# Swaps in a nanobody against a phage-related protein

The target, a phage-related protein: MAQTRQILEANDNVTDTLREAMSHVPPHLAAGVAQKFTALFEMYEEGHDWKVPAQCNVEGDLEARRKFYALKVKQVRCYGWYYRGNFVISHYIYKKQQKLSKADTRAVQENYRAWLQTIGEENE

The starting nanobody, numbered sequentially along its chain: EVQLVESGGGLVEAGGSLRLSCVASGLILKYLAMAWFRQVPGQEREFVSHITAKDGDTYYADSVKGRFTISRDNAKNAMYLQMNELKPDDTAVYYCAADLVFNALLTEPSDYMFWGQGTQVTVSS

Predicted starting complex, target first:
């Protein structure tokens, strides 16, 4: 069967950011957070859209007219962007504050630019 | 809620085979990195084998290559370790482990968030 939707990771550091984010989750909630993320990934790959704003929401700009989004489970955020029907994970954070910081926005933007180079879409 | 449960351990003579199973509830194993570790009392947990999320690429400790095979059945939400040509040195408690990561090689116990309770494998000479 042809692939139509995948959850992908933009870089090799996504794992480290997930670990950092999860280290702030109270231990008794950690299993539930992981459970919900795997369910969200399955939902998307099976062709179902995430609920806005409860499960996923637009969070800012990458470049030009491109947006980035957050998947939300408790206080954990999974930032990423859509690409040809896939969702590409930039990194995770534990949301300590209500607002996204300028540093967090820059981190997504930097990961996006680096990822573009890996897929050969950035101009020389 | 979230559980990893190993089974299939037991007593077997050297040269024999066992098949370990790890069944998950509350987690969808397709999206998890999974591994087997083993532990002899008084020693640190030792990496045995790893299977990546989604693509299912496999990796083995040198001491078990060619004898052990890790696999995953996404439809049953289960992971397996087929252990052939067992040696007394394979005697240990075997643990399954999981982490919410896609395509990383994870060979250290500190890499894994979720753990089963273990199943004893004893290989007699």
């Amino acid at each position: 069967m042809a692939q139509t939707r995948q959850i992908l990771e933009a870089n090799d550091n996504v794992t480290d950011t997930l670990r950092e984010a999860m280290s702030h989750v109270p231990p008794h909630l950690a299993a539930g957070v992981a459970q919900k993320f795997t369910a969200l990934f399955e939902m998307y790959e099976e062709g179902h859209d995430w609920k806005v704003p409860a499960q996923c929401n637009v969070e800012g700009d990458l470049e030009a007219r491109r947006k980035f989004y957050a998947l939300k489970v408790k206080q954990v955020r999974c930032y990423g962007w859509y690409y040809r029907g896939n969702f590409v994970i930039s990194h995770y954070i534990y949301k300590k504050q209500q607002k996204l910081s300028k540093a967090d926005t820059r981190a997504v933007q930097e990961n996006y630019r680096a990822w573009l180079q890996t897929i050969g879409e950035e101009n020389e | 809620e979230v559980q990893l449960v190993e089974s299939g351990g037991g007593l077997v003579e050297a040269g024999g085979s066992l098949r370990l199973s790890c069944v998950a509830s509350g987690l969808i194993l397709k999206y998890l990195a999974m591994a087997w570790f083993r532990q002899v009392p008084g020693q640190e947990r030792e990496f045995v084998s790893h299977i990546t999320a989604k693509d299912g690429d496999t990796y083995y400790a040198d001491s078990v290559k060619g004898r052990f095979t890790i696999s995953r059945d996404n439809a049953k939400n289960a992971m397996y370790l087929q252990m052939n040509e067992l040696k007394p040195d394979d005697t240990a408690v075997y643990y399954c482990a999981a982490d919410l990561v896609f395509n990383a090689l994870l060979t250290e116990p500190s890499d894994y968030m979720f753990w089963g309770q273990g199943t004893q494998v004893t290989v007699s000479s």

All structures and binding effects here are predicted by computation, and none is measured.

## p.Val101Ile and p.Phe102Leu

What happens when neighboring hydrophobic residues in the binder's CDR3 change shape?

Prediction: The mutant ranks far lower than the starting design, the initial template. There, Val101 touches target Thr15, and Phe102 lies against target Ile7, Glu9 and Phe41. The mutant cannot be placed reliably, and neither swap can be blamed alone.

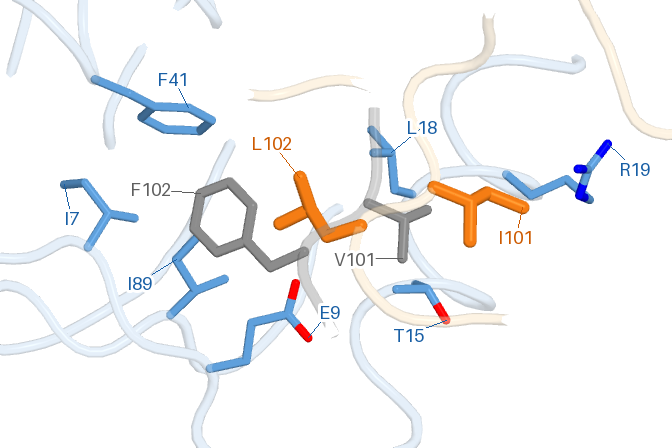
p.Val101Ile and p.Phe102Leu, old side chains gray and new ones orange, with target Ile7, Glu9, Thr15 and Phe41 in blue. Here and below, any dashes link polar atoms that lie close in one sampled model; a bond that most other predictions lack is treated as absent in the text.

## p.Lys54Ser and p.Ala104Gly

How do smaller residues in CDR2 and CDR3 fare?

Prediction: They come out far behind. Lys54 forms a salt bridge with target Glu45 and hydrogen-bonds to the target's Ile7 backbone, while Ala104 only grazes target Thr15. Serine probably cannot replace those links, though the mutant's position is uncertain.

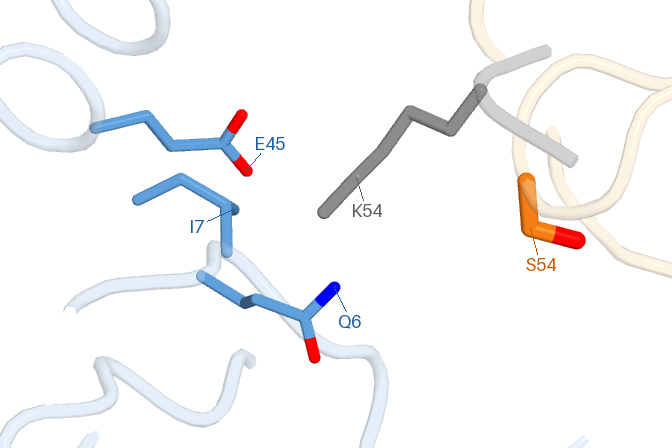
p.Lys54Ser overlaid on the template's pose, near target Ile7 and Glu45.

## p.Val101Thr and p.Glu108Arg

What do an added hydroxyl and a reversed charge do in CDR3?

Prediction: The modelled interaction gets stronger, and this mutant becomes the template. Thr101 rests against target Thr15 like the similarly shaped valine, and binder position 108 makes no lasting contact either way. The contacts do not explain the gain.

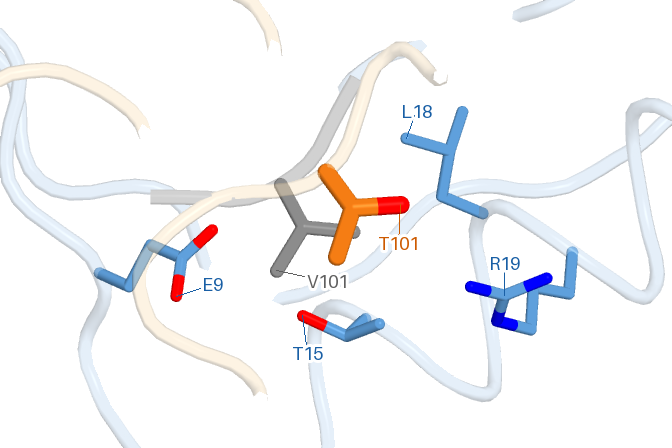
p.Val101Thr beside target Thr15.

## p.Gly26Asn and p.Leu27Ser

What if CDR1 gains two polar side chains?

Prediction: This mutant ranks far worse, with no dependable placement. In the template, Gly26 brushes target Gln35 and Leu27 covers target Ala34. Losing leucine's hydrophobic surface or glycine's flexibility could be responsible.

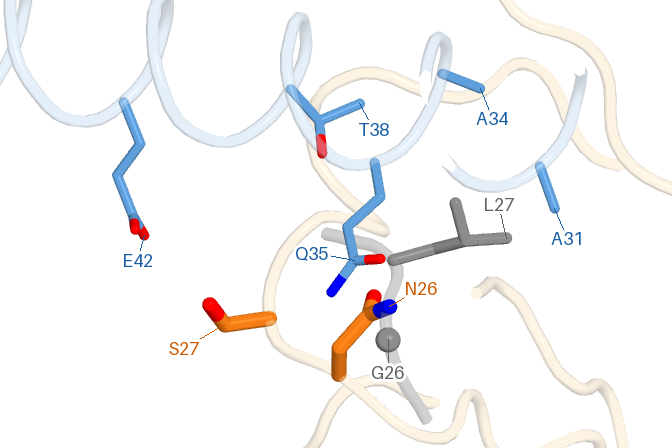
p.Gly26Asn and p.Leu27Ser overlaid on the template's pose, near target Ala34 and Gln35.

## p.Tyr31Ile and p.Leu100Phe

What follows when CDR1 loses a ring and CDR3 gains one?

Prediction: The modelled interaction gets much weaker. Tyr31 lies along target Thr38, Phe41, Glu42 and Glu45, and Leu100 nestles among target Leu18, Ala34 and Phe37. Either swap could spoil the fit against these helices, but the new contacts are unresolved.

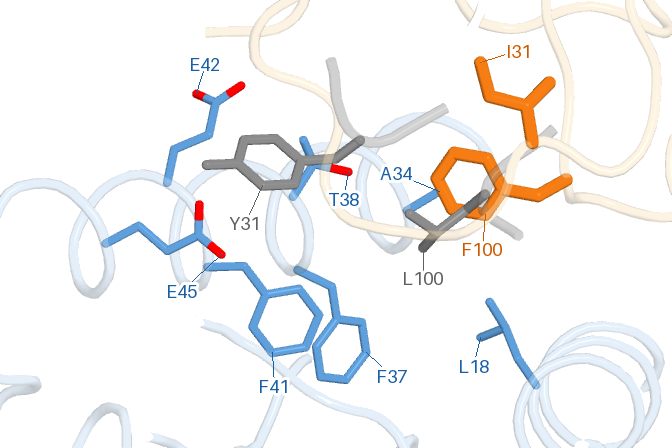
p.Tyr31Ile and p.Leu100Phe with target Leu18, Phe37, Phe41 and Glu45.

## p.Lys54Asn

How does a neutral amide compare with lysine in CDR2?

Prediction: It ranks lower. Asn54 just skims target Ile7, losing both the hydrogen bond to that residue's backbone and the salt bridge to target Glu45. This single swap suggests that lysine's reach and positive charge matter.

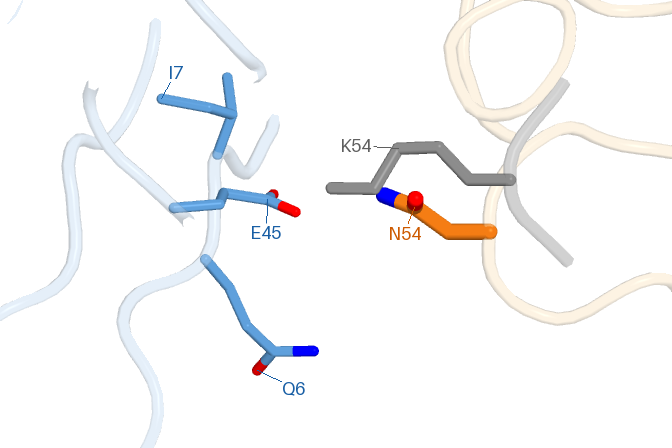
p.Lys54Asn with target Gln6, Ile7 and Glu45.

## p.Gly26Asn and p.Tyr31Arg

What do an amide and a positive charge bring to CDR1?

Prediction: The mutant falls far behind the template. Gly26 has little contact to lose, but Tyr31 offers broad packing and a hydrogen bond to target Glu45. Arginine might seem suited to that acidic neighborhood, yet no trustworthy arrangement emerges.

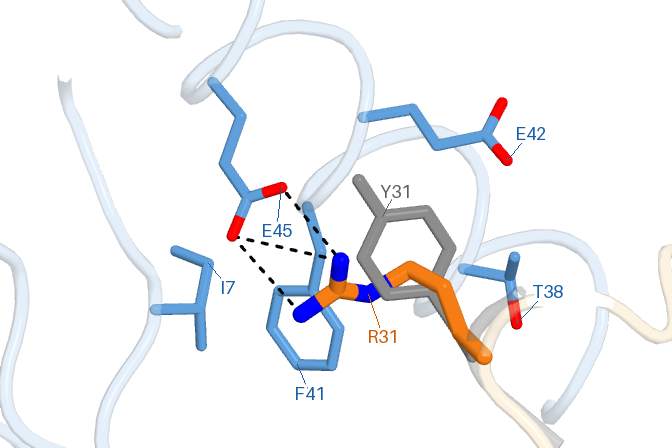
p.Tyr31Arg with target Phe41, Glu42 and Glu45.

## p.Tyr31Val

What happens when only the CDR1 tyrosine changes?

Prediction: The design ranks far lower and has no reliable binding geometry. Valine is probably too short to span the target helix from Thr38 to Glu45, and it lacks a hydroxyl. Losing Tyr31 could thus also explain the earlier mutants that replace it.

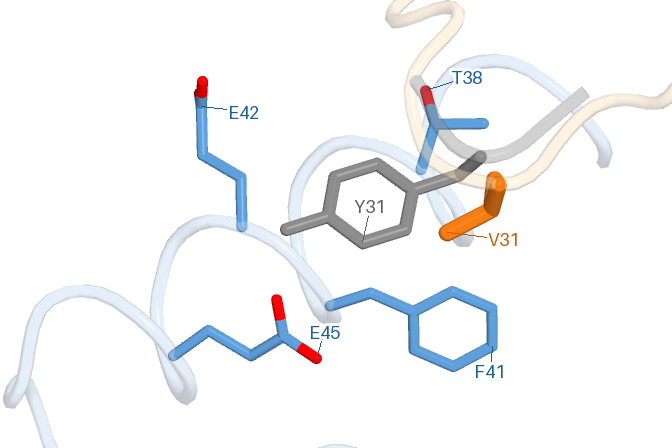
p.Tyr31Val overlaid on the template's pose, near target Thr38, Phe41 and Glu45.

## p.Lys54Phe and p.Asp111Tyr

How do aromatic rings fare in place of CDR2 and CDR3 charges?

Prediction: They leave the modelled interaction much weaker. Phenylalanine cannot reproduce Lys54's polar links to target Ile7 and Glu45. Asp111 has a backbone hydrogen bond to target Arg19, whose fate is unknown because the mutant's placement is uncertain.

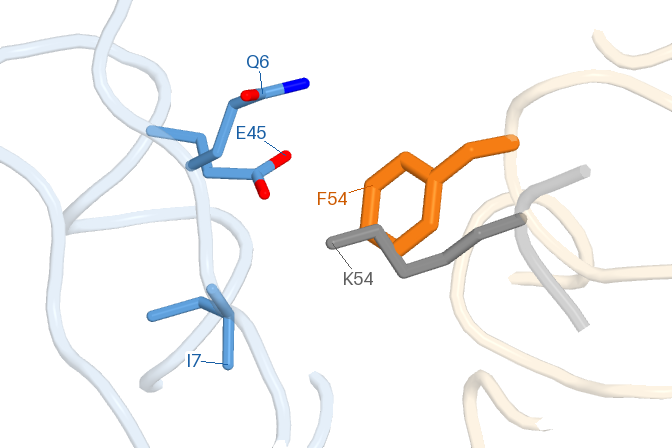
p.Lys54Phe near target Ile7 and Glu45.

## p.Leu100Tyr and p.Leu106Tyr

What if two CDR3 leucines become tyrosines?

Prediction: The pair comes out far behind, without a convincing bound structure. Leu106 hardly reaches target Arg19, whereas Leu100 sits against target Leu18, Ala34 and Phe37. That hydrophobic patch may lack room for a ring, although neither aromatic swap at binder position 100 is tested alone.

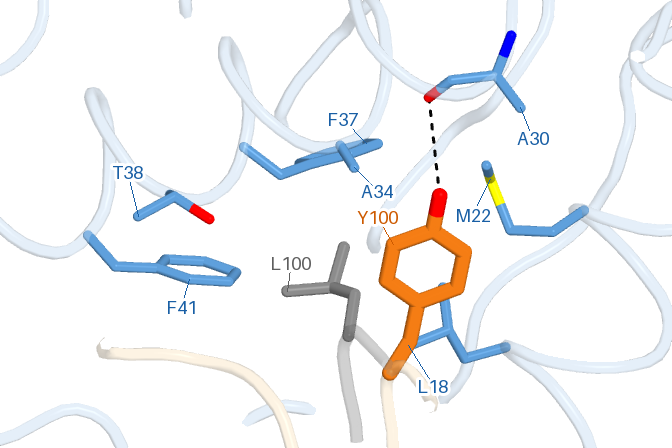
p.Leu100Tyr among target Leu18, Ala34 and Phe37.

## p.Asp99Met

What does trading a CDR3 acid for methionine do?

Prediction: The mutant ranks higher and becomes the template. Asp99's salt bridge with target Arg19 gives way to Met99 packing against target Thr15, Leu18 and Arg19. Leu100 also gains target Phe41 and Phe102 gains target Leu8, while Leu32 loses its packing against target Thr38. The wider nonpolar contact apparently outweighs the charge pair.

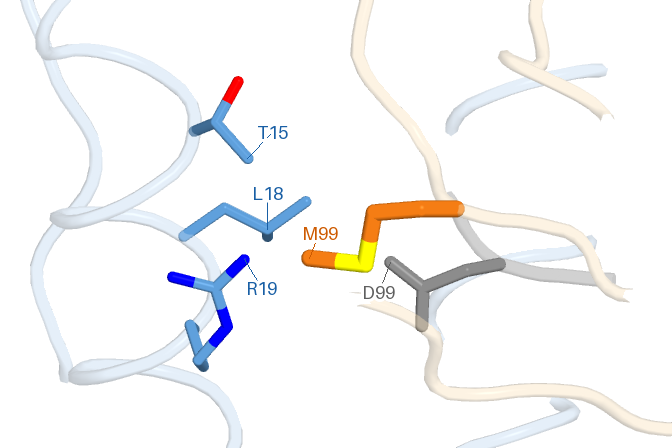
p.Asp99Met with target Thr15, Leu18 and Arg19.

## p.Gly26Arg, p.Tyr31Asp and p.Ser110Thr

How do two new CDR1 charges fare alongside a CDR3 threonine?

Prediction: They rank far worse, leaving the complex poorly defined. Gly26 and Ser110 only graze target Gln35 and Arg19, respectively. The likelier cause is Asp31, which replaces the ring with a negative charge where target Glu42 and Glu45 could repel it.

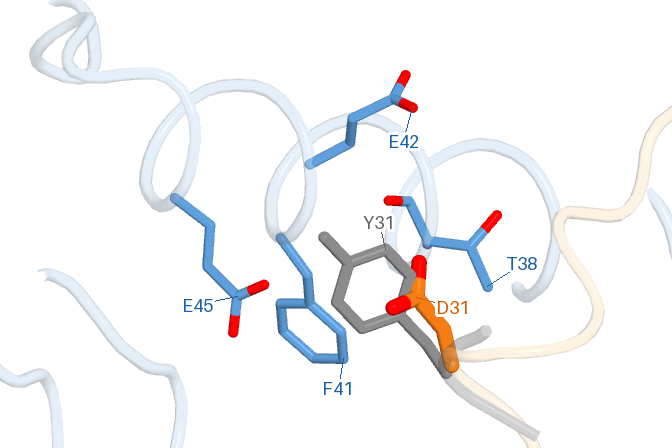
p.Tyr31Asp overlaid on the template's pose, near target Glu42 and Glu45.

## p.Ala33Gly and p.Phe102Leu

What comes of trimming residues in CDR1 and CDR3?

Prediction: This mutant comes out ahead, and both swaps enter the template. Binder position 33 makes no stable contact. Leu102 loses target Phe41 but still touches target Ile7, Leu8 and Glu9, keeping the backbone hydrogen bond to Glu9. These contacts leave the gain unexplained. Leucine's earlier setback may reflect its partner, p.Val101Ile, or the different template.

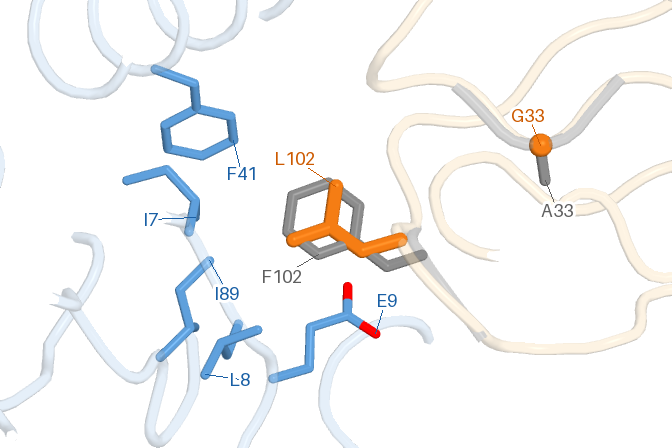
p.Ala33Gly and p.Phe102Leu with target Ile7, Leu8, Glu9 and Phe41.

## p.Tyr31Arg, p.Thr101Gly and p.Leu102Pro

What if CDR1 takes arginine while CDR3 takes glycine and proline?

Prediction: The modelled interaction weakens greatly, and no credible placement remains. Tyr31's ring is gone, as is the Thr101 side chain, which in this template hydrogen-bonds to target Thr15. Proline lacks a backbone NH and may also disrupt pairing with target Glu9.

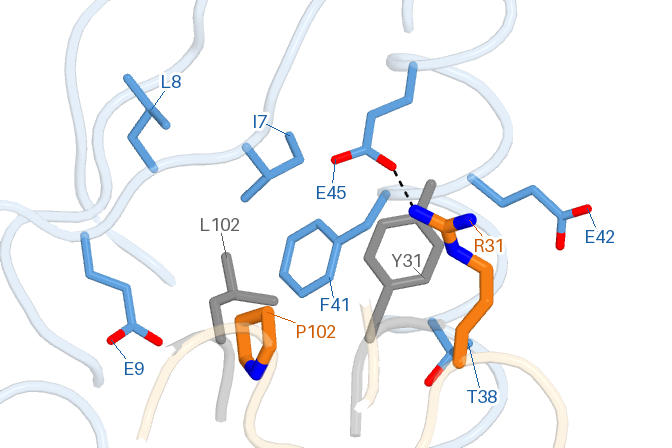
p.Tyr31Arg and p.Leu102Pro with target Glu9, Phe41 and Glu45.

## p.Gly26Thr and p.Phe114Tyr

What effect do new hydroxyls in CDR1 and CDR3 have?

Prediction: The mutant ranks lower. Tyr114 keeps phenylalanine's contacts with target Ala31 and Ala34, but Thr26 loses the backbone hydrogen bond that Gly26 now makes to target Gln35. Binder Val2 and Leu27 lose packing against target Ala31 and Ala34, respectively, and Ile28 loses its hydrogen bond to target Thr38. The pattern suggests a disturbed CDR1, though neither swap is isolated.

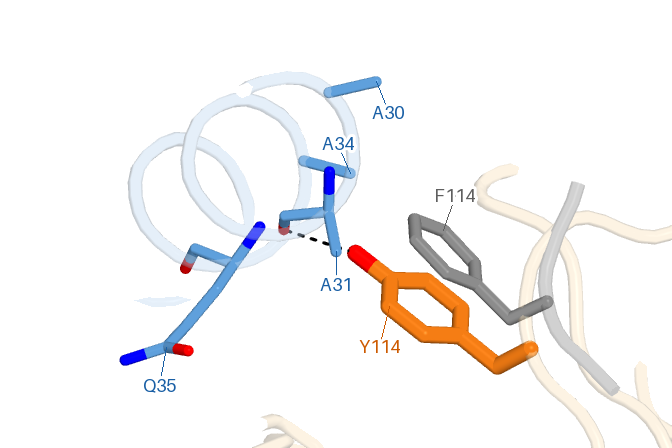
p.Phe114Tyr beside target Ala31 and Ala34.

## p.Ala53Gly, p.Asp55Gly and p.Leu105Lys

How do two CDR2 glycines and a CDR3 lysine fare?

Prediction: Together they rank better and join the template. None of these positions steadily touches the target, before or after. However, target Glu42 gains a salt bridge from binder Lys30 and hydrogen bonds from binder Tyr31, so the benefit may come indirectly, through loop adjustment.

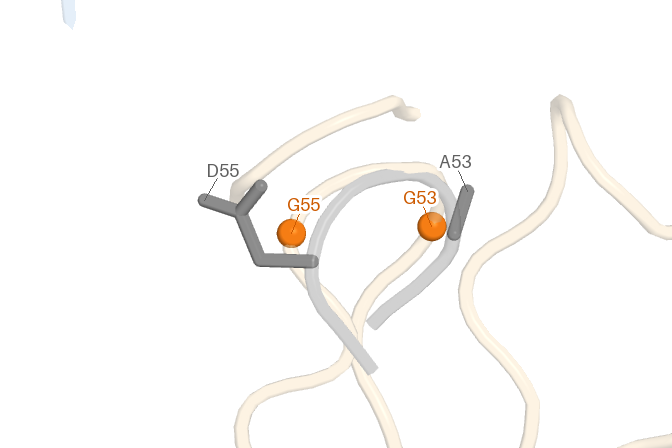
p.Ala53Gly and p.Asp55Gly, with no target residue near enough to draw.

## p.Tyr31Phe, p.Leu32Thr and p.Leu102Asn

What happens when the CDR1 tyrosine loses its hydroxyl and leucines in CDR1 and CDR3 turn polar?

Prediction: The mutant comes out behind. Phe31 preserves the ring's packing but loses the hydrogen bonds to target Glu42 and Glu45, and Thr32 gives up a faint touch on target Thr38. Asn102 keeps target Glu9 but trades packing against target Ile7 and Leu8 for a hydrogen bond to Ile7's backbone. Elsewhere, Ser110 gains a backbone hydrogen bond to target Arg19, Asn103 loses one to target Glu9, and Leu27 loses target Gln35. Several losses may contribute.

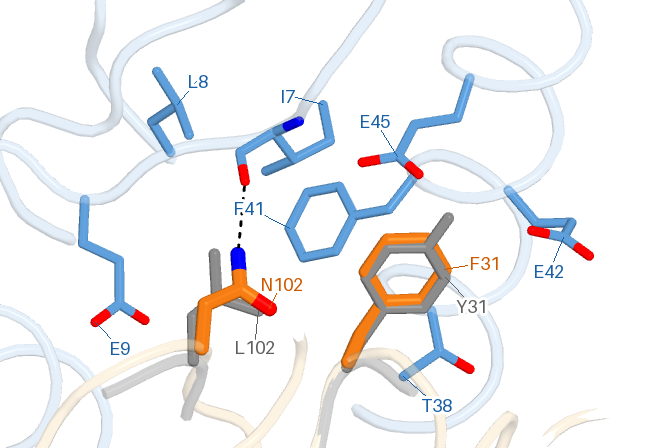
p.Tyr31Phe and p.Leu102Asn with target Ile7, Glu9, Glu42 and Glu45.

## What does this target want from a binder?

The best design ranks far above the start in the prediction. It carries p.Ala33Gly, p.Ala53Gly, p.Asp55Gly, p.Asp99Met, p.Val101Thr, p.Phe102Leu, p.Leu105Lys and p.Glu108Arg.

Its sequence: EVQLVESGGGLVEAGGSLRLSCVASGLILKYLGMAWFRQVPGQEREFVSHITGKGGDTYYADSVKGRFTISRDNAKNAMYLQMNELKPDDTAVYYCAAMLTLNAKLTRPSDYMFWGQGTQVTVSS

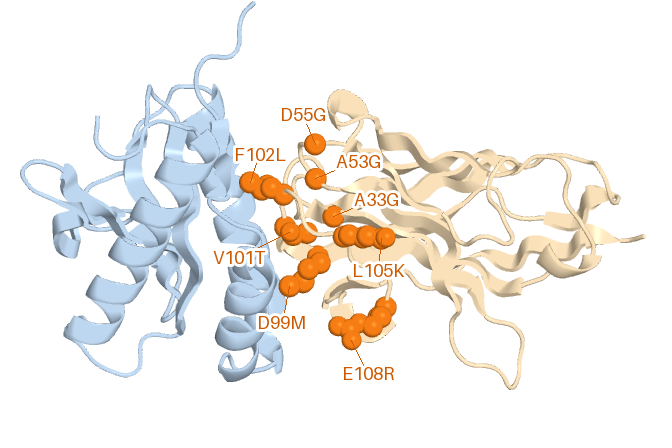
The final complex, target pale blue and binder pale orange, with side chains changed from the start as orange spheres.

The predictions favor tyrosine at binder position 31, its ring against target Thr38 and Phe41, with hydrogen bonds to target Glu42 and Glu45. Binder Lys30 and Lys54 complement this acidic patch. In CDR3, they favor nonaromatic hydrophobic side chains at 99 and 100, around target Leu18. The best design also sets Thr101 against target Thr15, Asp111 against target Arg19, and Leu102 along the target strand from Ile7 to Glu9, with backbone hydrogen bonding.

They argue against replacing binder Tyr31 or Lys54. More tentatively, since these swaps come only in combinations, they disfavor rings at binder position 100, proline or asparagine at 102, and changes to Gly26 and Leu27.